# Side-chain replacements in a minibinder against a PASTA domain

This site on a PASTA domain-containing protein from Mycobacteriaceae poses a mixed chemical problem. A loop exposes a valine and a leucine among arginines, asparagines and backbone groups, so a binder must cover a greasy patch while satisfying its polar surroundings.

Target sequence: MVVPTSAPTRSWTMPDLTGRNLQAAQDAIQALTNDEVFFTSSTDLTGRGRNQVLDRNWQVCTSTPAPGATFTKDTAINFGVVRVDTERCP

Starting minibinder, 66 residues: RLKYPEDLMKLYKNASIEQLKDLVDEFKQGIEKGEADEPVMVDKNGKLYSIRELYDIFLKRLKEKQ

Folding the sequences together gives this model.
Amino acid sequence: MVVPTSAPTRSWTMPDLTGRNLQAAQDAIQALTNDEVFFTSSTDLTGRGRNQVLDRNWQVCTSTPAPGATFTKDTAINFGVVRVDTERCP
Amino acid sequence: RLKYPEDLMKLYKNASIEQLKDLVDEFKQGIEKGEADEPVMVDKNGKLYSIRELYDIFLKRLKEKQ
């Protein structure tokens, strides 16, 4: 008889997603984690509080956790973003 | 990923002129990139909405508020 063991919480290393559009960054996290981390959040870095409605219109400037940091399925991931093409990361 | 237009309408139900301008500008950017006819949302009845259709809806609302 094989007793199933509780696996420890899986962890991953945050990739450097800066310069990617927000949709590509979200897709990368889903692919890395095999959808164990499916949802992320994002924040307009200009302070204007704009909603990111079409994610491909936004580029990643920062992430929490930072590139190289370890995260798990329970870690809140947030991308700091500005518009592509017309705005520059601060 | 496609979002439900009903949720977008709810999010912007009481939006300010400034918030509507920001949304309209986001759709305009997609149109300028040649993506106007791309379906980006589907409603609960299965109707597909392109960027242009959403632009027209929210541009009309912006003009009504001004």
């Amino acid at each position: 008889m094989v007793v199933p063991t509780s696996a420890p919480t899986r962890s991953w290393t945050m990739p450097d997603l800066t310069g990617r559009n927000l949709q590509a960054a979200q897709d990368a996290i889903q692919a890395l984690t095999n959808d164990e981390v499916f949802f992320t959040s994002s924040t307009d870095l200009t302070g204007r509080g704009r909603n990111q409605v079409l994610d491909r219109n936004w580029q990643v400037c920062t992430s929490t956790p930072a590139p190289g940091a370890t995260f798990t399925k329970d870690t809140a991931i947030n991308f700091g973003v500005v518009r592509v093409d017309t705005e520059r990361c601060p | 990923r496609l979002k439900y237009p009903e949720d977008l309408m709810k999010l912007y139900k009481n939006a300010s002129i400034e918030q509507l301008k920001d949304l309209v500008d986001e759709f305009k950017q997609g149109i300028e990139k040649g993506e106007a006819d791309e379906p980006v949302m589907v409603d609960k009845n299965g109707k597909l909405y392109s960027i242009r259709e959403l632009y027209d809806i929210f541009l009309k609302r912006l003009k009504e508020k001004q």

All structures and binding effects here are computed, not measured.

Initially, the binder's Leu8, Leu23, Phe27, Val40 and Ile51 cover target Val53 and Leu54. Binder Glu26 hydrogen-bonds to that loop's backbone, while Asp22, Asp25, Glu35 and Glu38 pair with target arginines. Each candidate is made from the best design so far, and its replacements carry forward only if it improves on that design.

## Y12S+D22E

The Y12S+D22E mutant is predicted to be strongly affinity-reducing. Binder Tyr12 originally hydrogen-bonds to target Asn51, and binder Asp22 pairs with target Arg48 while resting against Arg50. The candidate has no reliable bound model, so neither the shorter serine nor the longer acid can be singled out.

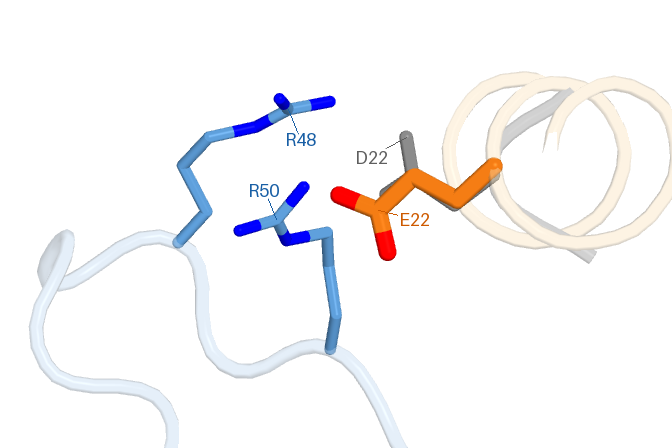
D22E overlaid on the earlier pose near target Arg48 and Arg50, with the old side chain gray, the new one orange and target residues blue. Here and below, any dashes link polar atoms that lie close in one sampled model; the text follows the consensus of the predictions, so the two can differ.

## R1N+Y12W+I51F

Variant R1N+Y12W+I51F gives a large predicted affinity loss. Beforehand, binder Arg1 grazes target Gln23 and Phe38, Tyr12 bonds to target Asn51, and Ile51 lies against target Leu54. Two bulkier side chains may crowd the interface, but the new placement is too uncertain to tell.

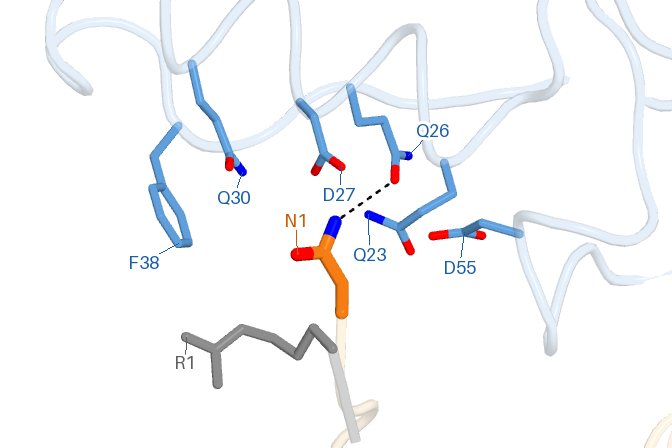
R1N among target residues including Gln23, Phe38 and Asp55.

## L2F+Y12E

All told, the L2F+Y12E variant is expected to bind much more weakly. Binder Glu12 loses the tyrosine's hydrogen bond to target Asn51, and binder Glu26 no longer rests against target Arg83. Position 2 makes no lasting contact either way, so removing the tyrosine seems the likelier cause.

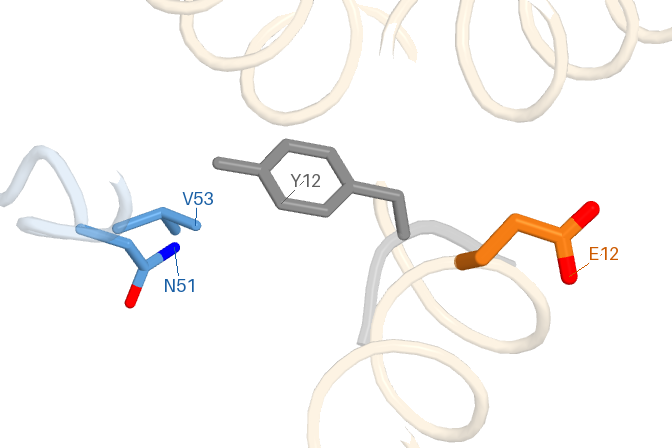
Y12E with target Asn51 and Val53.

## K3T+V40D

Prediction classes K3T+V40D as affinity-reducing. Binder Val40 sits against target Leu54, whereas Asp40 only brushes Leu54 and Arg56. Binder position 3 stays off the interface, and Gln29 gains contact with target Asn57. Trading nonpolar cover for a charge beside a leucine plausibly explains the loss.

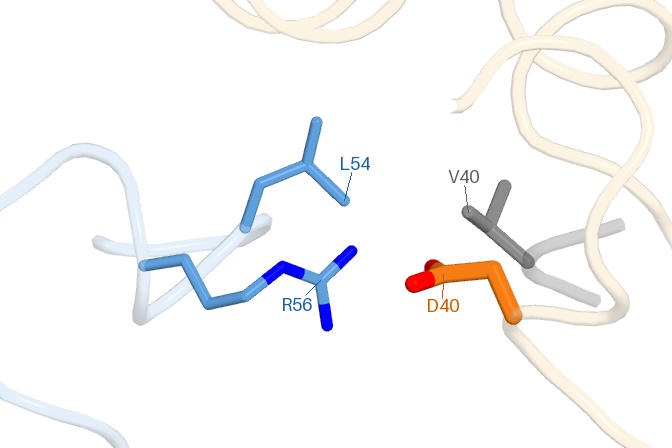
V40D with target Leu54 and Arg56.

## D25G+E26M

For D25G+E26M, predicted affinity drops sharply. Binder Asp25 forms a salt bridge with target Arg83, and Glu26 hydrogen-bonds to target Trp58 and the Val53 and Leu54 backbone. No dependable complex emerges without these acids. Methionine cannot reproduce a carboxylate's bonds, and glycine may also loosen the helix.

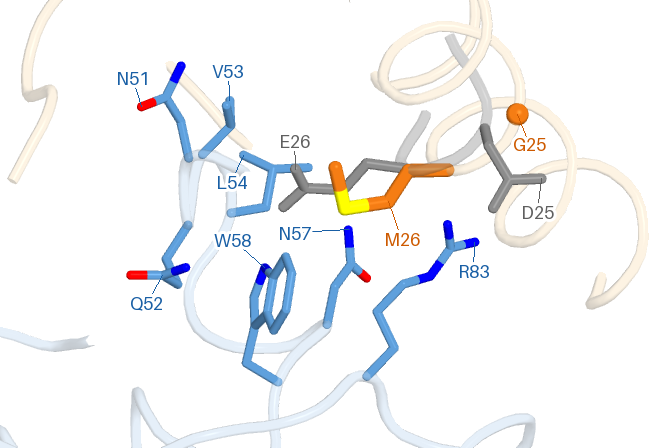
E26M and D25G near target Val53, Leu54, Trp58 and Arg83.

## E18Q+F27L

Overall, E18Q+F27L is predicted to bind more strongly, and it becomes the best design so far. Binder Phe27 contacts target Val53 and Leu54, while Leu27 keeps only Leu54. Binder Gln18 newly skims target Arg48, and Glu35 loses its salt bridge to target Arg56. These contacts do not explain the gain, though leucine may fit the space more easily.

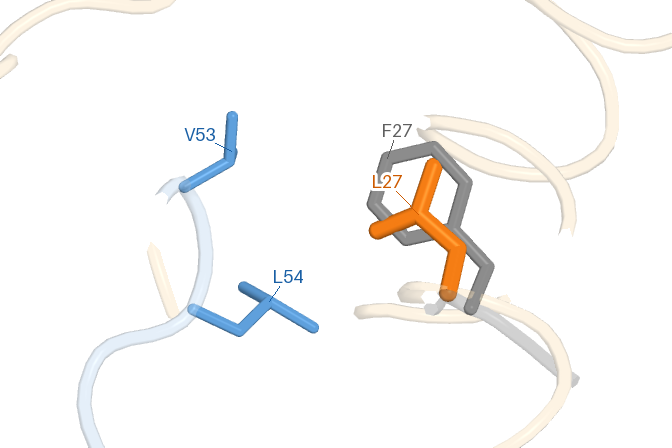
F27L with target Val53 and Leu54.

## D22Y+D25E+L27Y

The D22Y+D25E+L27Y mutant is computed to be strongly affinity-reducing. It alters the binder's partners for target Arg48, Arg83 and Leu54 at once, and cannot be placed with confidence. A lost charge at 22 and a large, polar-tipped ring at 27 are both possible causes.

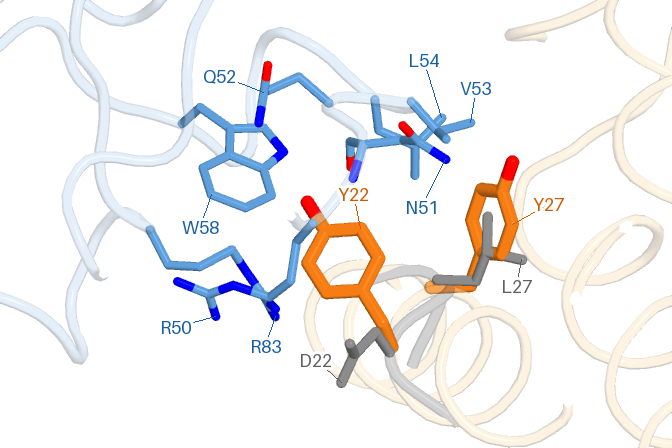
D22Y and L27Y overlaid on the earlier pose near target Arg50, Val53, Leu54 and Arg83.

## E26R+L27I

Variant E26R+L27I brings a large loss of predicted affinity. Arginine puts a long, positive hydrogen-bond donor where binder Glu26 accepts bonds from the target backbone, a likely mismatch. Isoleucine changes the branching beside target Leu54, but its share is unknown, and the bound arrangement is unresolved.

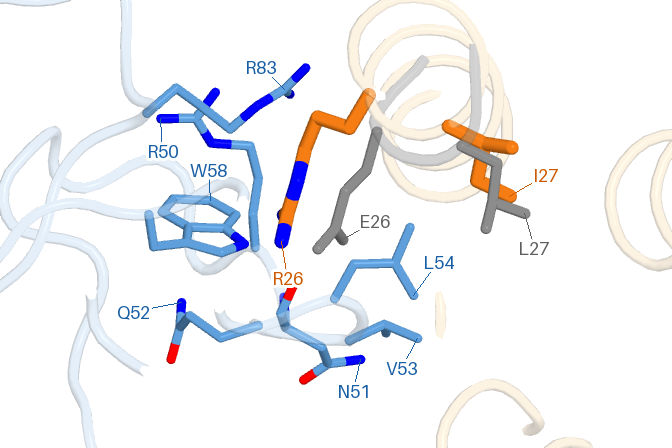
E26R and L27I overlaid on the earlier pose near target Val53, Leu54 and Trp58.

## D25E+E38H

On balance, D25E+E38H is modelled as binding more weakly. Binder Glu25 keeps the salt bridge to target Arg83 but loses the backbone hydrogen bond, while binder Asp22 gains one. Binder Gln29 stops bonding to Arg83, and Glu26 loses packing with target Asn57. His38 only grazes target Arg56, where Glu38 forms a salt bridge. Either that missing charge pair or the rearrangement could be responsible.

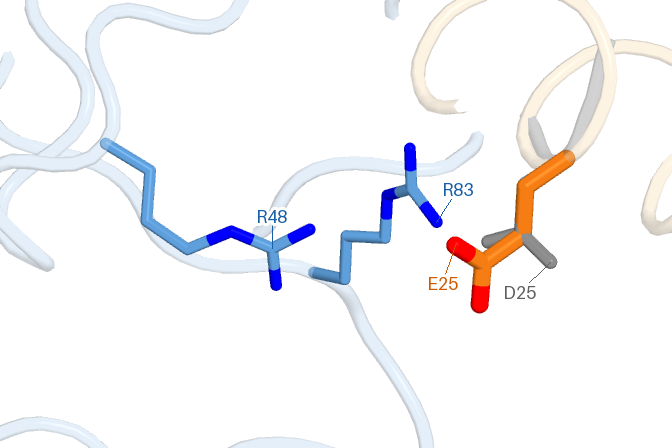
D25E with target Arg48 and Arg83.

## L8H+D25S

The prediction for L8H+D25S is strongly affinity-reducing. Binder Leu8 covers target Val53, and Asp25 pairs with target Arg83. Histidine is more polar and serine is uncharged, so both interactions may suffer, although there is no trustworthy pose to check.

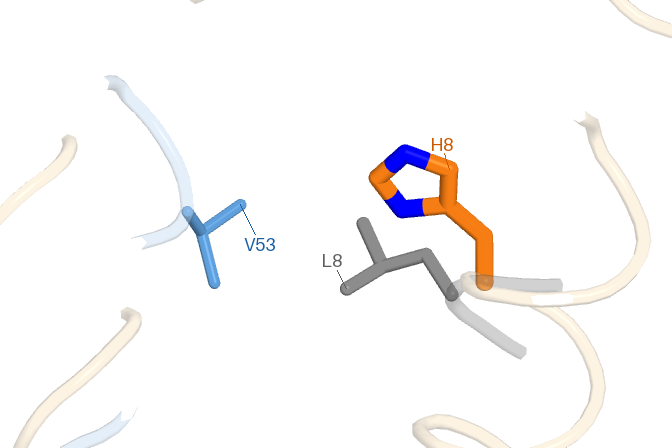
L8H overlaid on the earlier pose beside target Val53.

## K10E+L11I+L27F

Variant K10E+L11I+L27F shows a predicted affinity loss. Binder Phe27 regains target Val53, and Glu35 again pairs with target Arg56. Binder position 10 remains out of contact, and 11 stays marginal at target Asn51. Extra contacts thus need not help, and the result is consistent with leucine fitting better at 27.

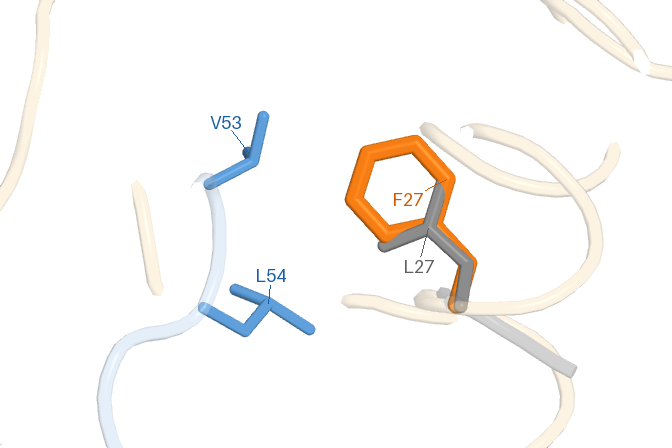
L27F with target Val53 and Leu54.

## D22Q+D25Y

All told, D22Q+D25Y is predicted to bind far more weakly. The binder gives up the acids that pair with target Arg48 and Arg83, and no convincing complex results. Neutral side chains probably complement this positive patch poorly.

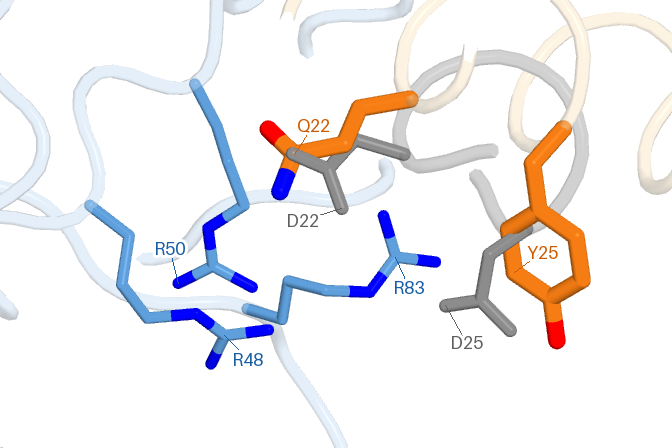
D22Q and D25Y with target Arg48, Arg50 and Arg83.

## E26V+E38Q

Computation classes E26V+E38Q as strongly affinity-reducing. Valine's side chain cannot take over binder Glu26's hydrogen bonds to the target loop, and glutamine cannot keep Glu38's salt bridge to target Arg56. Both losses may matter, but the new contacts cannot be established.

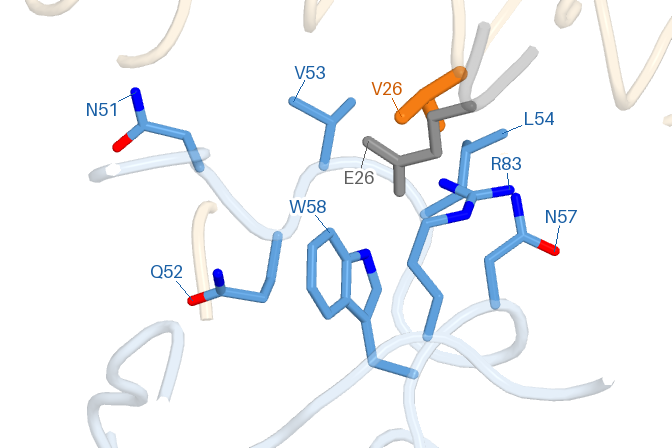
E26V near target Val53, Leu54, Asn57 and Trp58.

## R1A+L23R+E38G

With R1A+L23R+E38G, predicted affinity falls steeply. In the best design so far, binder Arg1 leans on target Phe39, Leu23 covers target Val53, and Glu38 pairs with target Arg56. The candidate's position is uncertain. A charge against the valine could hurt, as could either truncation.

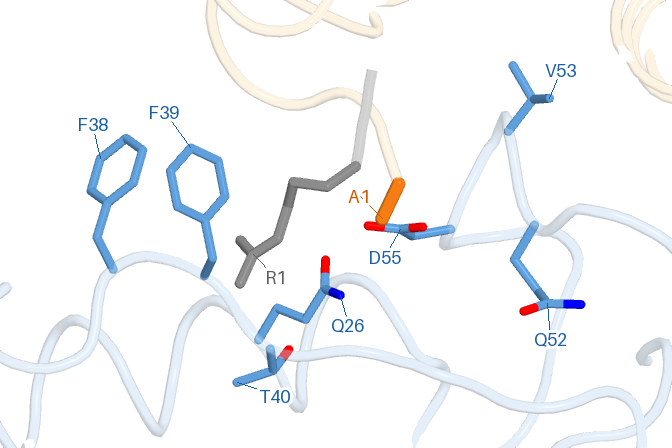
R1A near target Gln26, Phe39, Thr40 and Asp55.

## L2F+L23I+E26D

Taken together, L2F+L23I+E26D is expected to bind more strongly, and all three replacements carry forward. Binder Asp26 keeps the glutamate's hydrogen bonds and adds one to target Asn57, despite less extensive packing. Binder Ile23 still covers target Val53, Phe2 brushes target Gln52, and Lys33 gains a bond to target Asn57.

Meanwhile, binder Leu8 leaves target Val53, Asp25 loses its backbone bond to target Arg83, and Gln29 releases the backbone of target Val84. The shorter acid may seat more neatly against the loop, but its effect is not isolated.

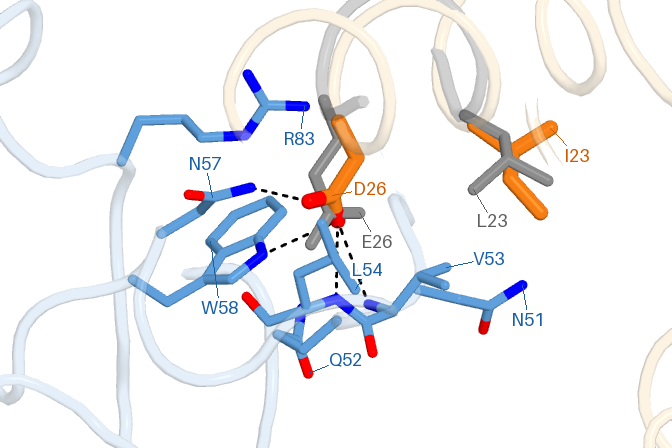
E26D and L23I near target Val53, Leu54, Asn57 and Trp58.

## R1K+L11I+L27F

The R1K+L11I+L27F mutant is predicted to be affinity-reducing. Binder Lys1 preserves the salt bridge that Arg1 now makes with target Asp55, and position 11 still skims target Asn51. Target Val53 gains packing from binder Phe27, Phe2 and Leu8 but loses it from Asp26, while binder Asp22 adds a backbone bond to target Arg83. The ring at 27 may disturb the neighbouring acid, though the other replacements could contribute.

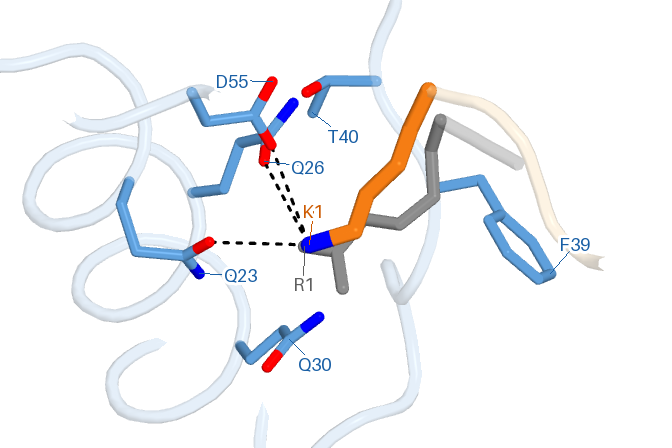
R1K near target Gln26, Phe39, Thr40 and Asp55.

## A15G+P39L

Variant A15G+P39L yields a large predicted affinity gain and is kept. Neither binder loop position makes lasting contact with the target, before or after. Elsewhere, binder Arg1 gains hydrogen bonds to the backbone of target Thr40 and Gln52, Phe2 settles against target Val53, and Tyr12 loses its bond to target Asn51. Both replacements free the backbone, which may let the binder adjust its fit indirectly.

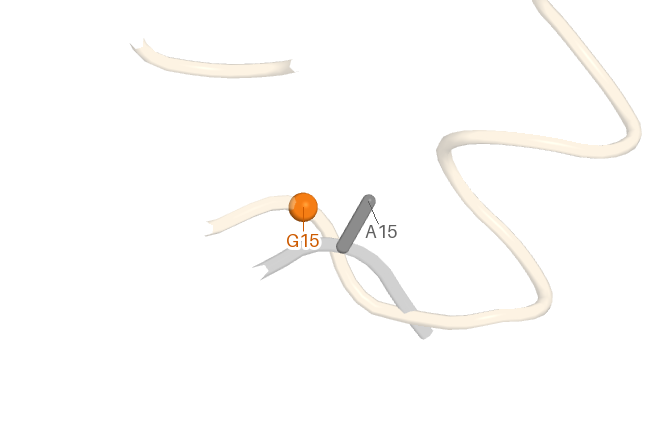
A15G, with no target residue close enough to draw.

## The design with L2F+A15G+E18Q+L23I+E26D+F27L+P39L

This design is the best overall, with a confidently modelled interface and far better predicted binding than the start.

Final sequence: RFKYPEDLMKLYKNGSIQQLKDIVDDLKQGIEKGEADELVMVDKNGKLYSIRELYDIFLKRLKEKQ

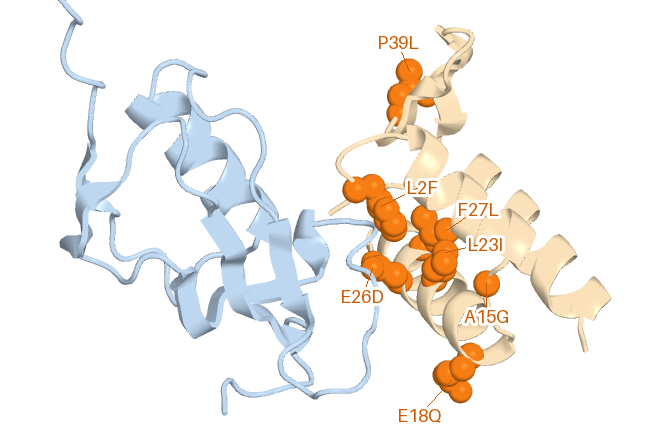
The final complex, with the target pale blue, the binder pale orange and side chains that differ from the start as orange spheres.

## What this target wants from a binder

The predictions favor a carboxylate at binder position 26, hydrogen-bonded to the backbone of target Val53 and Leu54 and to Trp58. Aspartate serves in the best design, where it also bonds to target Asn57. Around it, they favor medium aliphatic side chains at binder positions 23, 27, 40 and 51 to cover target Val53 and Leu54. Leucine at 27 consistently fares better than phenylalanine, though always alongside other replacements.

At the rim, they favor acids at binder positions 22, 25 and 38, facing the target's arginines. The best design also uses Arg1 to reach target Asp55 and nearby backbone, Phe2 to cover target Val53, and glycine and leucine at loop positions 15 and 39.

The predictions argue against non-acidic residues at 26, charged or bulky groups against the hydrophobic patch, and neutralizing the rim acids. Every candidate replacing binder Tyr12 also fares much worse, although its hydrogen bond is absent from the final model. Because no replacement is tested alone, these preferences remain inferences from combinations.